# Sequence variants of a minibinder against a PD-(D/E)XK motif protein

The target is a PD-(D/E)XK motif protein from Bacteroidota.

Target sequence: MNKEIIENIWNKIIPSGEGEFEYKLLSKESIPQLNIGFNKKSQRCLILELPFDFEKPFQQFEKENLSLKYFKRENCLCIILNDDFFKDLFDDLILSIYSKIYNVSITEEYSELFTRHFFKWSAFFENKKTDGLTKDQVKGLIGEIFYLKNLLLNSELNVDELLISWKGPYDEGHDFVFEFTDYEIKTIERYKNNVRISSEFQLESQKGKELELVVIFVNPDNENGLSLKSLINDIKTIVLDKFGDNSIFINALAQKGLIIGNLEQYEIYRYTPIEEISYDSDRENFPKLIRSSIPEEINKLNYNIRLNLIEEFIINKKQF

Starting binder sequence: SEYDRIFRSFFKDMQEEFAAGDAKNSAESLLRDQQYFYESIEDPDAKAQMQALIDKNKETIANM

Co-folded model of the target and the binder:
């Protein structure tokens, strides 16, 4: 089950009658009967059929862009998309629900999971106005998401644990947080020799943990470069293929005001990763200014590190 | 009612999940859903328990 399959099903739904819904089965392999279709208002719906002996009424929840309704006559639960602006995200929700419930045979369990997905995902369907991201913020996110993509492809850790490790969007601590090592990601253009450290906290390791500085070198590339949209779609596909929880990833994106349907404005920012260099920033004599070594009266530090002068601290290099 | 108890347990589990994941936007959205549901509760004991969940979610959001 993937977005291409869902799109083909959407395109095959033909208005034919006067029922509450015009719909088609999502998958023959699903134990719970899931349909996708359109209601009388031509709104997209995900429809969960209930057994005739499962009759607990649900309170309806009508939110700005997503609704949960129980239809007594049809004996179904329905998630309704109010605005097609969010169509792509709605397909992500459908895939997430399907992957969680397709092999669940107990009605109470799959109806609870269906309802839980409504509440978990409904926050992502809100029109939260945020300031747009700057070019530098987009470049930084491209680097972080590219790093996450490589973790998902190459690490033996659980997919959801890898998604949880990405803390950069939350602006608390380091960009990637693991049990014994944290990673601070910096993305710079290939011709630059300076990396900017924007606070006294960025290179301060947590007690009992190591900290690596990871510098990703990129070239601007309007023809073949990676964009936020392309990388985000890559991550979602990998997570789905590995049976992971994309809501973890989407929640992290939401911290930066990234509304899935509003990624087109960033398509002009494209970069090709060239090289990744990892430094041991905890090693003795690594040049850094950290909160624990700075008088309380001094704050809001901002400085550059010259990369050609810290080559002795290199742990690893990777070419792309 | 049993319905009130089931949803109260459900909201509790979800707010704990969002707190653990530092999911501020999701926790704020859940808070609005909890407040909407709260208005539908008739049993005074269930209503008081839902208010306690709401108050805890507000405190968690304020610390995010």
């Amino acid at each position: 089950m993937n977005k291409e399959i869902i799109e083909n099903i959407w395109n095959k739904i033909i208005p034919s009658g006067e029922g509450e819904f015009e719909y088609k089965l999502l998958s023959k392999e699903s134990i719970p009967q899931l349909n996708i279709g359109f209601n009388k208002k031509s709104q997209r719906c995900l429809i969960l059929e209930l057994p005739f002996d499962f009759e607990k009424p649900f309170q309806q929840f009508e939110k700005e862009n997503l609704s949960l309704k129980y239809f007594k006559r049809e004996n179904c639960l329905c998630i309704i998309l109010n605005d097609d602006f969010f169509k792509d995200l709605f397909d992500d929700l459908i895939l997430s629900i399907y992957s969680k419930i397709y092999n669940v045979s107990i009605t109470e369990e799959y109806s609870e999971l269906f309802t839980r997905h409504f509440f978990k995902w409904s926050a992502f369907f809100e029109n939260k106005k945020t300031d747009g991201l700057t070019k530098d913020q987009v470049k930084g996110l491209i680097g972080e998401i590219f790093y996450l993509k490589n973790l998902l492809l190459n690490s033996e850790l659980n997919v959801d644990e890898l998604l949880i490790s990405w803390k950069g969007p939350y602006d608390e601590g380091h960009d990637f947080v693991f049990e014994f090592t944290d990673y601070e990601i910096k993305t710079i253009e290939r011709y630059k020799n300076n990396v900017r450290i924007s606070s006294e906290f960025q290179l301060e390791s947590q007690k009992g943990k190591e900290l690596e500085l990871v510098v990703i070198f990129v070239n601007p590339d309007n023809e073949n470069g990676l964009s936020l949209k392309s990388l985000i779609n890559d991550i979602k596909t990998i997570v789905l293929d590995k049976f992971g929880d994309n809501s973890i990833f989407i929640n992290a994106l939401a911290q930066k005001g990234l509304i899935i349907g509003n990624l087109e404005q960033y398509e002009i920012y494209r970069y090709t990763p060239i090289e990744e260099i990892s430094y041991d920033s905890d090693r003795e004599n690594f040049p850094k200014l950290i909160r624990s070594s700075i008088p309380e009266e001094i704050n809001k530090l901002n400085y550059n590190i010259r990369l050609n002068l810290i080559e002795e601290f290199i742990i690893n290099k990777k070419q792309f | 009612s049993e319905y009130d108890r089931i949803f109260r347990s459900f909201f509790k589990d979800m707010q704990e999940e969002f707190a653990a994941g530092d999911a501020k936007n999701s926790a704020e959205s859940l808070l609005r859903d909890q407040q909407y549901f709260y208005e539908s509760i008739e049993d005074p004991d269930a209503k008081a328990q839902m208010q306690a969940l709401i108050d805890k979610n507000k405190e968690t959001i304020a610390n995010m």

Every structure and outcome here is a computed prediction, untested by experiment.

## 1. Phe11→Leu + Ser26→Val

Would Phe11→Leu + Ser26→Val disrupt binding? Yes, predicted binding suffers badly, and the starting sequence remains the working design.

Phe11, on the binder's first helix, rests against target Phe61 and Phe119, while Ser26, on its second helix, only grazes the target. The variant cannot be placed with confidence, so its contacts are unknown. Losing an aromatic ring beside two others is a plausible cause.

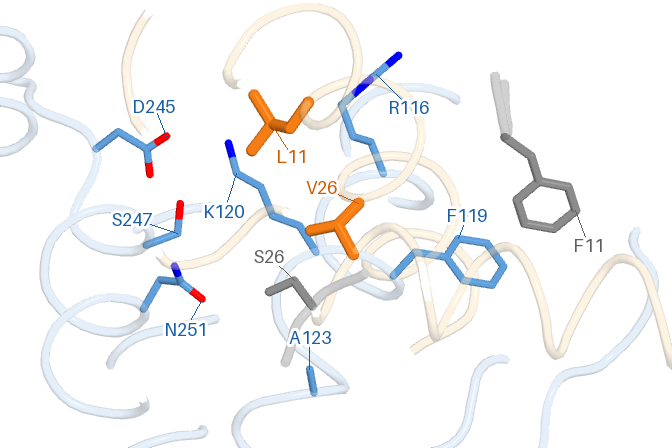
Phe11→Leu + Ser26→Val laid onto the earlier pose near target Phe119 and Ala123, with old side chains gray, new ones orange and target residues blue. Throughout, dashed lines are the polar contacts of just the one model drawn; the discussion ignores those that don't recur across predictions.

## 2. Glu17→Tyr + Asn25→Ile

Is Glu17→Tyr + Asn25→Ile an upgrade over the working design? No, it is a steep predicted downgrade and is dropped.

Binder Glu17, on the first helix, forms salt bridges with target Arg116 and Lys120, and Asn25, on the second, lies against target Lys128. No reliable pose emerges for the variant. Tyrosine cannot supply glutamate's negative charge, which may explain the loss, though either substitution could contribute.

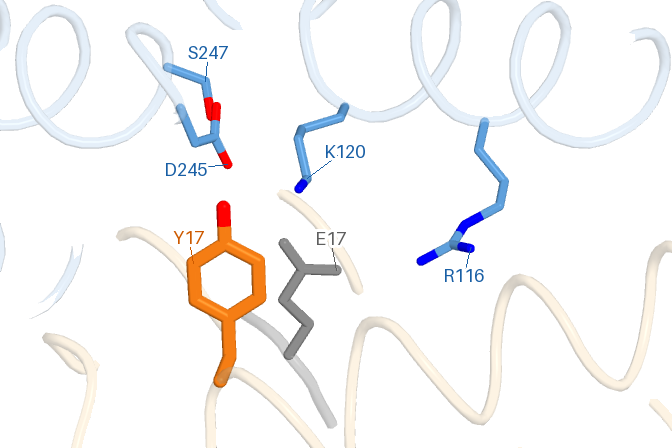
Glu17→Tyr beside target Arg116, Lys120 and Asp245.

## 3. Phe10→Ile + Met14→Leu

Does Phe10→Ile + Met14→Leu leave the target more firmly bound? Yes, far more firmly in the model, and both substitutions enter the working design.

On the binder's first helix, Phe10 touches target Glu112, Thr115, Arg116 and Phe119; the smaller Ile10 keeps Thr115 and Arg116. Binder Leu14 meets target Arg116, Phe119 and Lys120, just as methionine does, while binder Phe11 loses target Phe61. Compact aliphatic side chains may sit more comfortably against this target helix, but the contacts alone do not explain the gain.

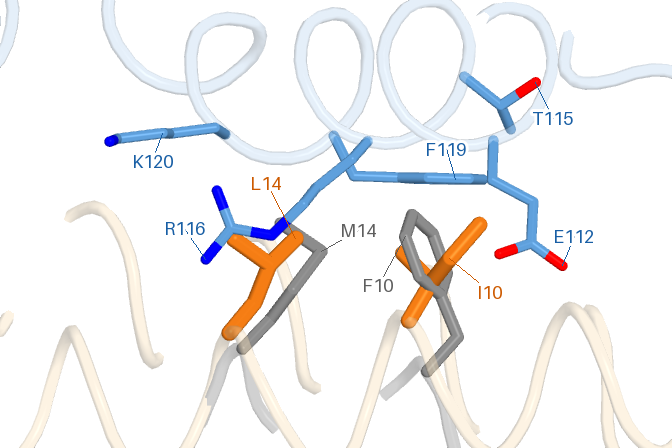
Phe10→Ile + Met14→Leu with target Thr115, Arg116, Phe119 and Lys120.

## 4. Ile6→His + Asp33→Trp

Would one expect Ile6→His + Asp33→Trp to bind less well than the working design? Yes, much weaker binding is expected, so it is set aside.

Asp33, on the binder's second helix, forms a salt bridge with target Lys63 and touches Phe119. Tryptophan gives up both for target Ala123. Binder His6 meets target Glu112 and Thr115 where isoleucine makes little contact, but binder Phe7 loses target Phe58. The missing charge pair is a likely cost.

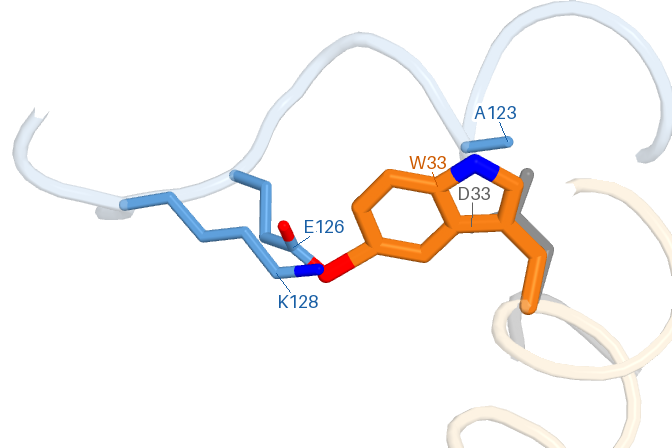
Asp33→Trp near target Ala123, Glu126 and Lys128, with the old binder laid onto the new pose.

## 5. Phe7→Met + Asp13→Glu

Does Phe7→Met + Asp13→Glu weaken or strengthen binding? Neither: predicted binding is steady, and the working design stays.

Phe7, on the binder's first helix, nestles among target Phe58, Phe61, Thr115 and Phe119, of which methionine retains Phe61 and Phe119. Binder Glu13 forms a salt bridge with target Arg116, which the shorter aspartate only brushes. The changes may offset each other, or both may matter little.

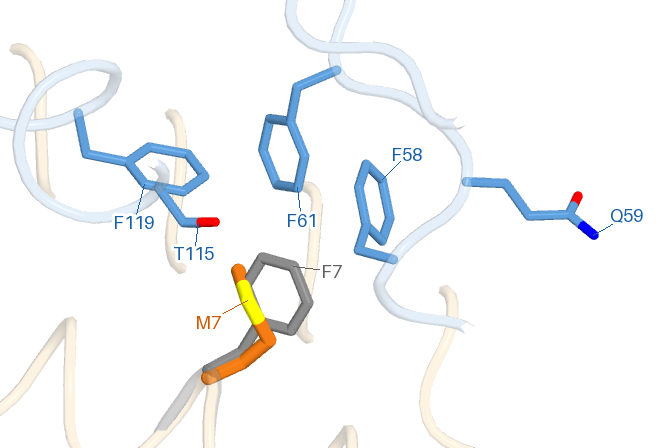
Phe7→Met among target Phe58, Phe61, Thr115 and Phe119.

## 6. Ala23→Tyr + Ser26→Val

Would Ala23→Tyr + Ser26→Val disrupt binding? No, modelled binding looks undisturbed, though the pair is not adopted.

Both original residues only skim the target. Tyr23, in the binder's loop, now leans on target Tyr170, binder Val26 meets target Ala123 and Phe124, and binder Asn25 gains a hydrogen bond to target Asn251, all without net benefit. Tolerance of Val26 here points to Phe11→Leu as the trouble in step 1, although the surrounding sequence differs.

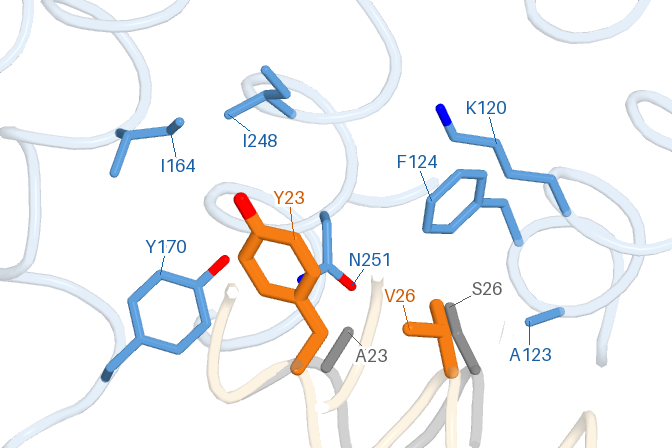
Ala23→Tyr + Ser26→Val with target Ala123, Phe124, Tyr170 and Asn251.

## 7. Phe7→Leu + Gln34→Met

Is Phe7→Leu + Gln34→Met an upgrade? No, it is predicted to be a sideways move and is not kept.

Like methionine, leucine at binder position 7 holds target Phe61 and Phe119 while releasing Phe58 and Thr115. This suggests that a hydrophobic side chain can serve here without a ring. Binder position 34, on the second helix, makes no lasting target contact with either residue.

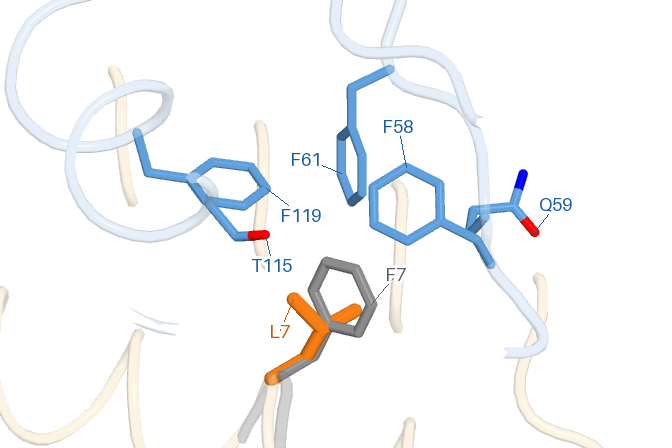
Phe7→Leu among target Phe58, Phe61, Thr115 and Phe119.

## 8. Glu2→Ser + Ser26→Met

Is the target held more firmly with Glu2→Ser + Ser26→Met? No, less firmly according to the prediction, so the working design stands.

Serine at binder position 2 loses glutamate's salt bridge to target Lys56, while binder Met26 presses against target Lys120, Phe124 and Asn251. The binder shifts: its Arg5 gains salt bridges to target Glu108 and Glu112, but its Tyr3 leaves target Pro57 and its Phe7 leaves target Phe58 and Phe61. That lost packing may outweigh the new contacts.

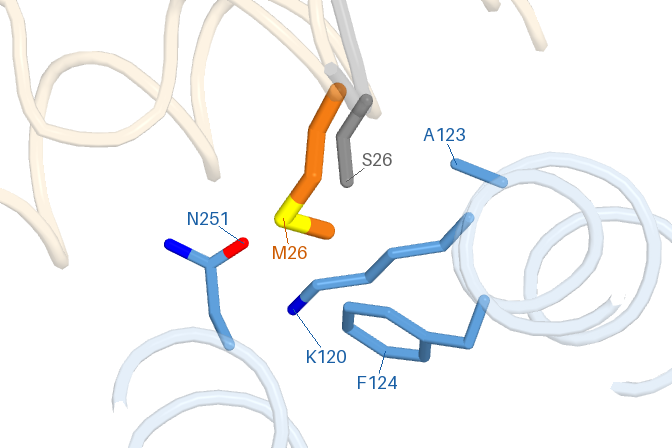
Ser26→Met beside target Lys120, Phe124 and Asn251.

## 9. Leu14→His + Asn25→Asp

Should we anticipate weaker binding from Leu14→His + Asn25→Asp? Yes, it is predicted to be far weaker, and the pair is discarded.

Binder Leu14 lies against target Arg116, Phe119 and Lys120, whereas binder Asn25 now hardly reaches target Ala123 and Lys128. The variant has no dependable pose. Polar histidine may be poorly suited to a site formed by an aromatic ring and two long basic side chains, but its effect is not isolated.

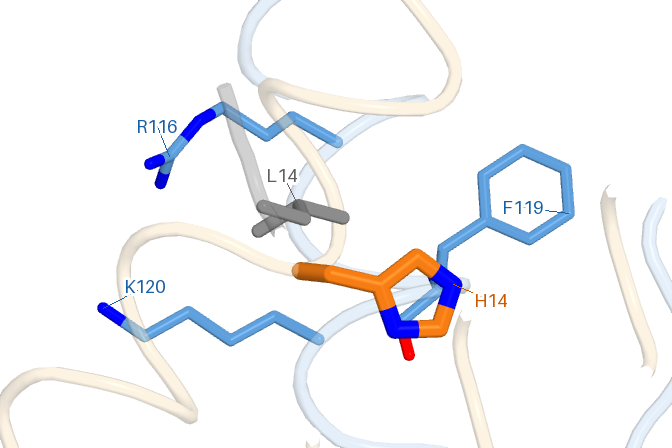
Leu14→His laid onto the earlier pose, with target Arg116, Phe119 and Lys120.

## 10. Leu14→Val + Ala23→Ser

Does Leu14→Val + Ala23→Ser strengthen binding or weaken it? Neither, by the model's estimate, and the working design is unchanged.

Binder Val14 keeps leucine's partners, and Ser23 adds a hydrogen bond to target Asn251. Elsewhere, binder Tyr3 hydrogen-bonds to the backbone of target Gln59, and binder Ile10 and Phe11 pick up target Phe119 and Phe61, respectively. Position 14 seems to accept a smaller side chain that stays hydrophobic.

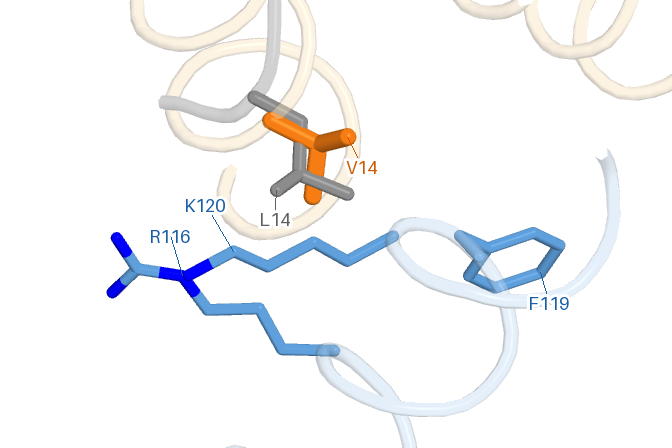
Leu14→Val with target Arg116, Phe119 and Lys120.

## 11. Glu17→Lys + Ser40→Lys

Would Glu17→Lys + Ser40→Lys disrupt binding? Yes, severe disruption is predicted, and neither substitution is kept.

At binder position 17, the salt bridges to target Arg116 and Lys120 give way to a positive charge near Arg116. Binder Asp13 pairs with that arginine instead, apparently without making up the loss. Binder position 40 only grazes target Gln59 before and after, so the charge reversal is the likelier cause.

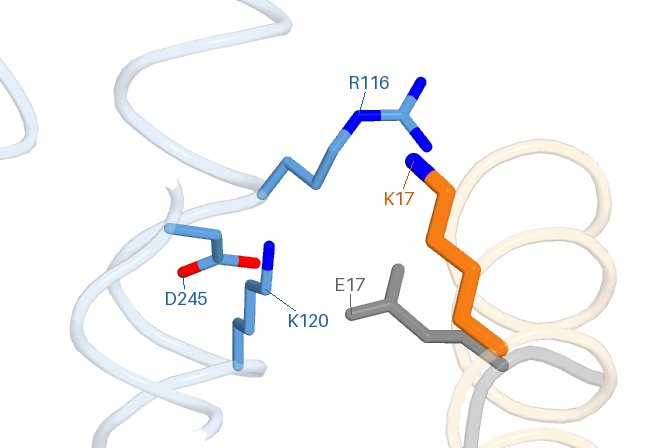
Glu17→Lys near target Arg116, Lys120 and Asp245.

## 12. Ile6→Lys + Glu17→Gln

Does Ile6→Lys + Glu17→Gln improve on the working design? No, it is a large downgrade in predicted binding and is left behind.

The variant's placement is too uncertain to read contacts. Glutamine resembles binder Glu17 in shape but lacks the charge that pairs with target Arg116 and Lys120. Together with steps 2 and 11, this suggests the charge matters, although a lysine at binder position 6, near target Lys56, could also hurt.

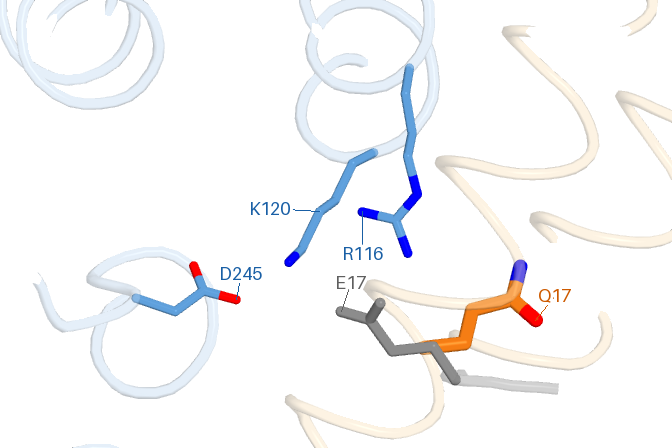
Glu17→Gln laid onto the earlier pose, near target Arg116, Lys120 and Asp245.

## 13. Gly21→Leu + Asp22→Gly

Does Gly21→Leu + Asp22→Gly give a firmer hold on the target? Yes, the predicted hold is firmer, and both substitutions join the working design.

Neither original residue, where the binder's first helix runs into its loop, steadily contacts the target. Leu21 now brushes target Ile164, Lys167, Tyr170, Ile248 and Asn251, and binder Gly22 skims target Tyr170 and Gln255.

Nearby, target Asn251 gains packing from binder Ala23 and a hydrogen bond from binder Ser26. Binder Asp13 also forms a salt bridge with target Arg116. Leucine may suit this partly hydrophobic patch while flexible glycine lets the loop settle, but the credit belongs to the pair.

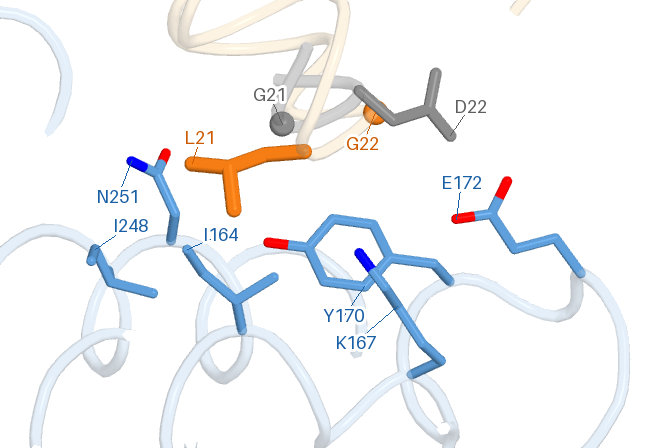
Gly21→Leu + Asp22→Gly with target Ile164, Lys167, Tyr170, Ile248 and Asn251.

## 14. Ala23→Ser + Phe37→Tyr

Would one expect Ala23→Ser + Phe37→Tyr to bind less well? No, comparable binding is expected, and the working design stays as it is.

Binder position 23 trades packing against target Asn251 for a hydrogen bond to it. On the binder's second helix, Tyr37 keeps phenylalanine's contact with target Phe61 but loses Gln59. Both sites appear to have room for a hydroxyl group.

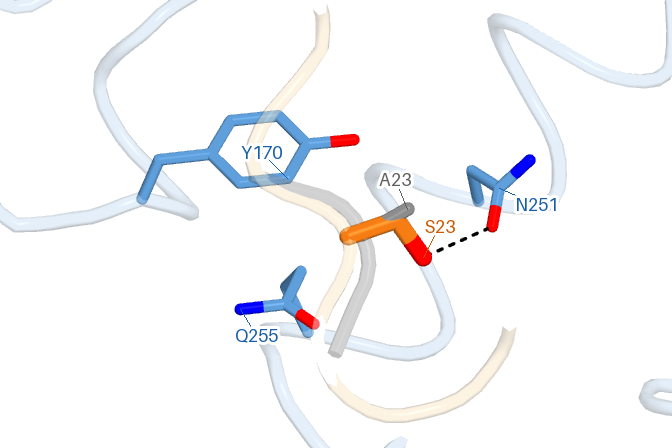
Ala23→Ser beside target Tyr170, Asn251 and Gln255.

## 15. Tyr3→Glu + Asp4→Phe

Does Tyr3→Glu + Asp4→Phe weaken or strengthen binding? Neither: computed binding stays about level, and the pair is not carried forward.

Binder Tyr3 rests on target Lys56 and Phe58, and glutamate keeps the Phe58 contact. Binder position 4 has no steady partner in either form. These two positions early in the first helix seem permissive.

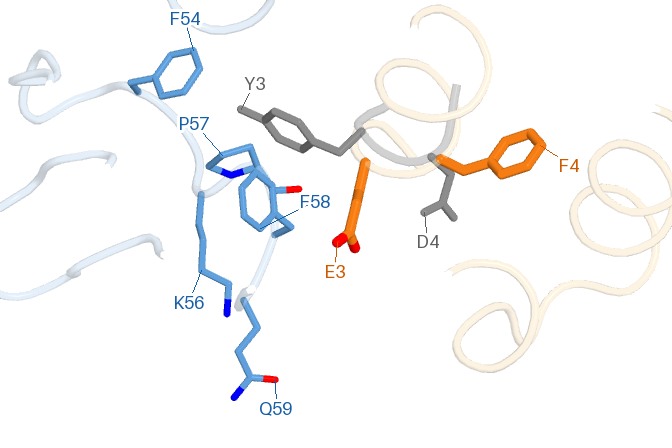
Tyr3→Glu + Asp4→Phe near target Lys56, Pro57 and Phe58.

## 16. Ser9→Thr + Asp33→Leu

Would Ser9→Thr + Asp33→Leu disrupt binding? Yes, predicted binding falls sharply, and the variant is dropped.

Binder position 9 loses only a glancing contact with target Glu112. Binder Leu33 fits against target Phe61, Lys63 and Phe119 but cannot form aspartate's salt bridge with Lys63. Target Arg116 also loses its packing with binder Leu14 and its salt bridge with binder Glu17, though binder Ile10 gains target Phe119. As in step 4, hydrophobic contact seems a poor replacement for the charge pair.

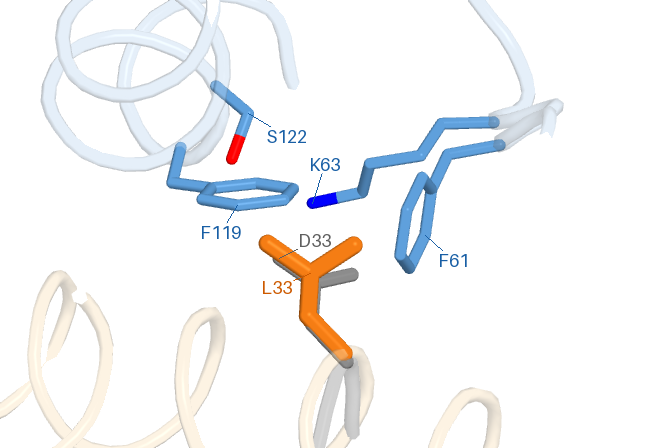
Asp33→Leu with target Phe61, Lys63 and Phe119.

## What this target wants from a binder

The best design is the one from step 13, carrying Phe10→Ile + Met14→Leu + Gly21→Leu + Asp22→Gly. It is predicted to bind far better than the start, with a confidently modelled interface.

Final binder sequence: SEYDRIFRSIFKDLQEEFAALGAKNSAESLLRDQQYFYESIEDPDAKAQMQALIDKNKETIANM

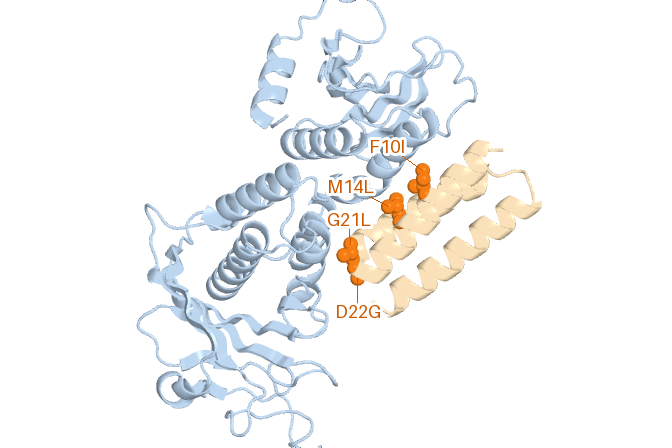
The whole final complex, with the target pale blue, the binder pale orange and side chains that differ from the start as orange spheres.

Because substitutions come in pairs, preferences at single positions are inferences. The predictions favor a hydrophobic face on the binder's first helix, set against the target helix around Phe119. That means phenylalanine, leucine or methionine at binder position 7, phenylalanine at 11, and compact aliphatic residues at 10 and 14. On the binder's second helix, aromatic residues at 36 and 37 cover target Phe61.

Around that face, they favor acidic side chains opposite the target's basic ones: binder Glu17 for target Arg116 and Lys120, and binder Asp33 for target Lys63. They also favor Leu21 with Gly22 at the entrance to the binder's loop, while binder positions 3, 4, 23 and 34 tolerate the changes tried.

The changes to avoid, by these predictions, are removing the negative charge at binder position 17 or 33, placing histidine at 14, shrinking Phe11 to leucine, and combining the loss of Glu2 with a long side chain at 26.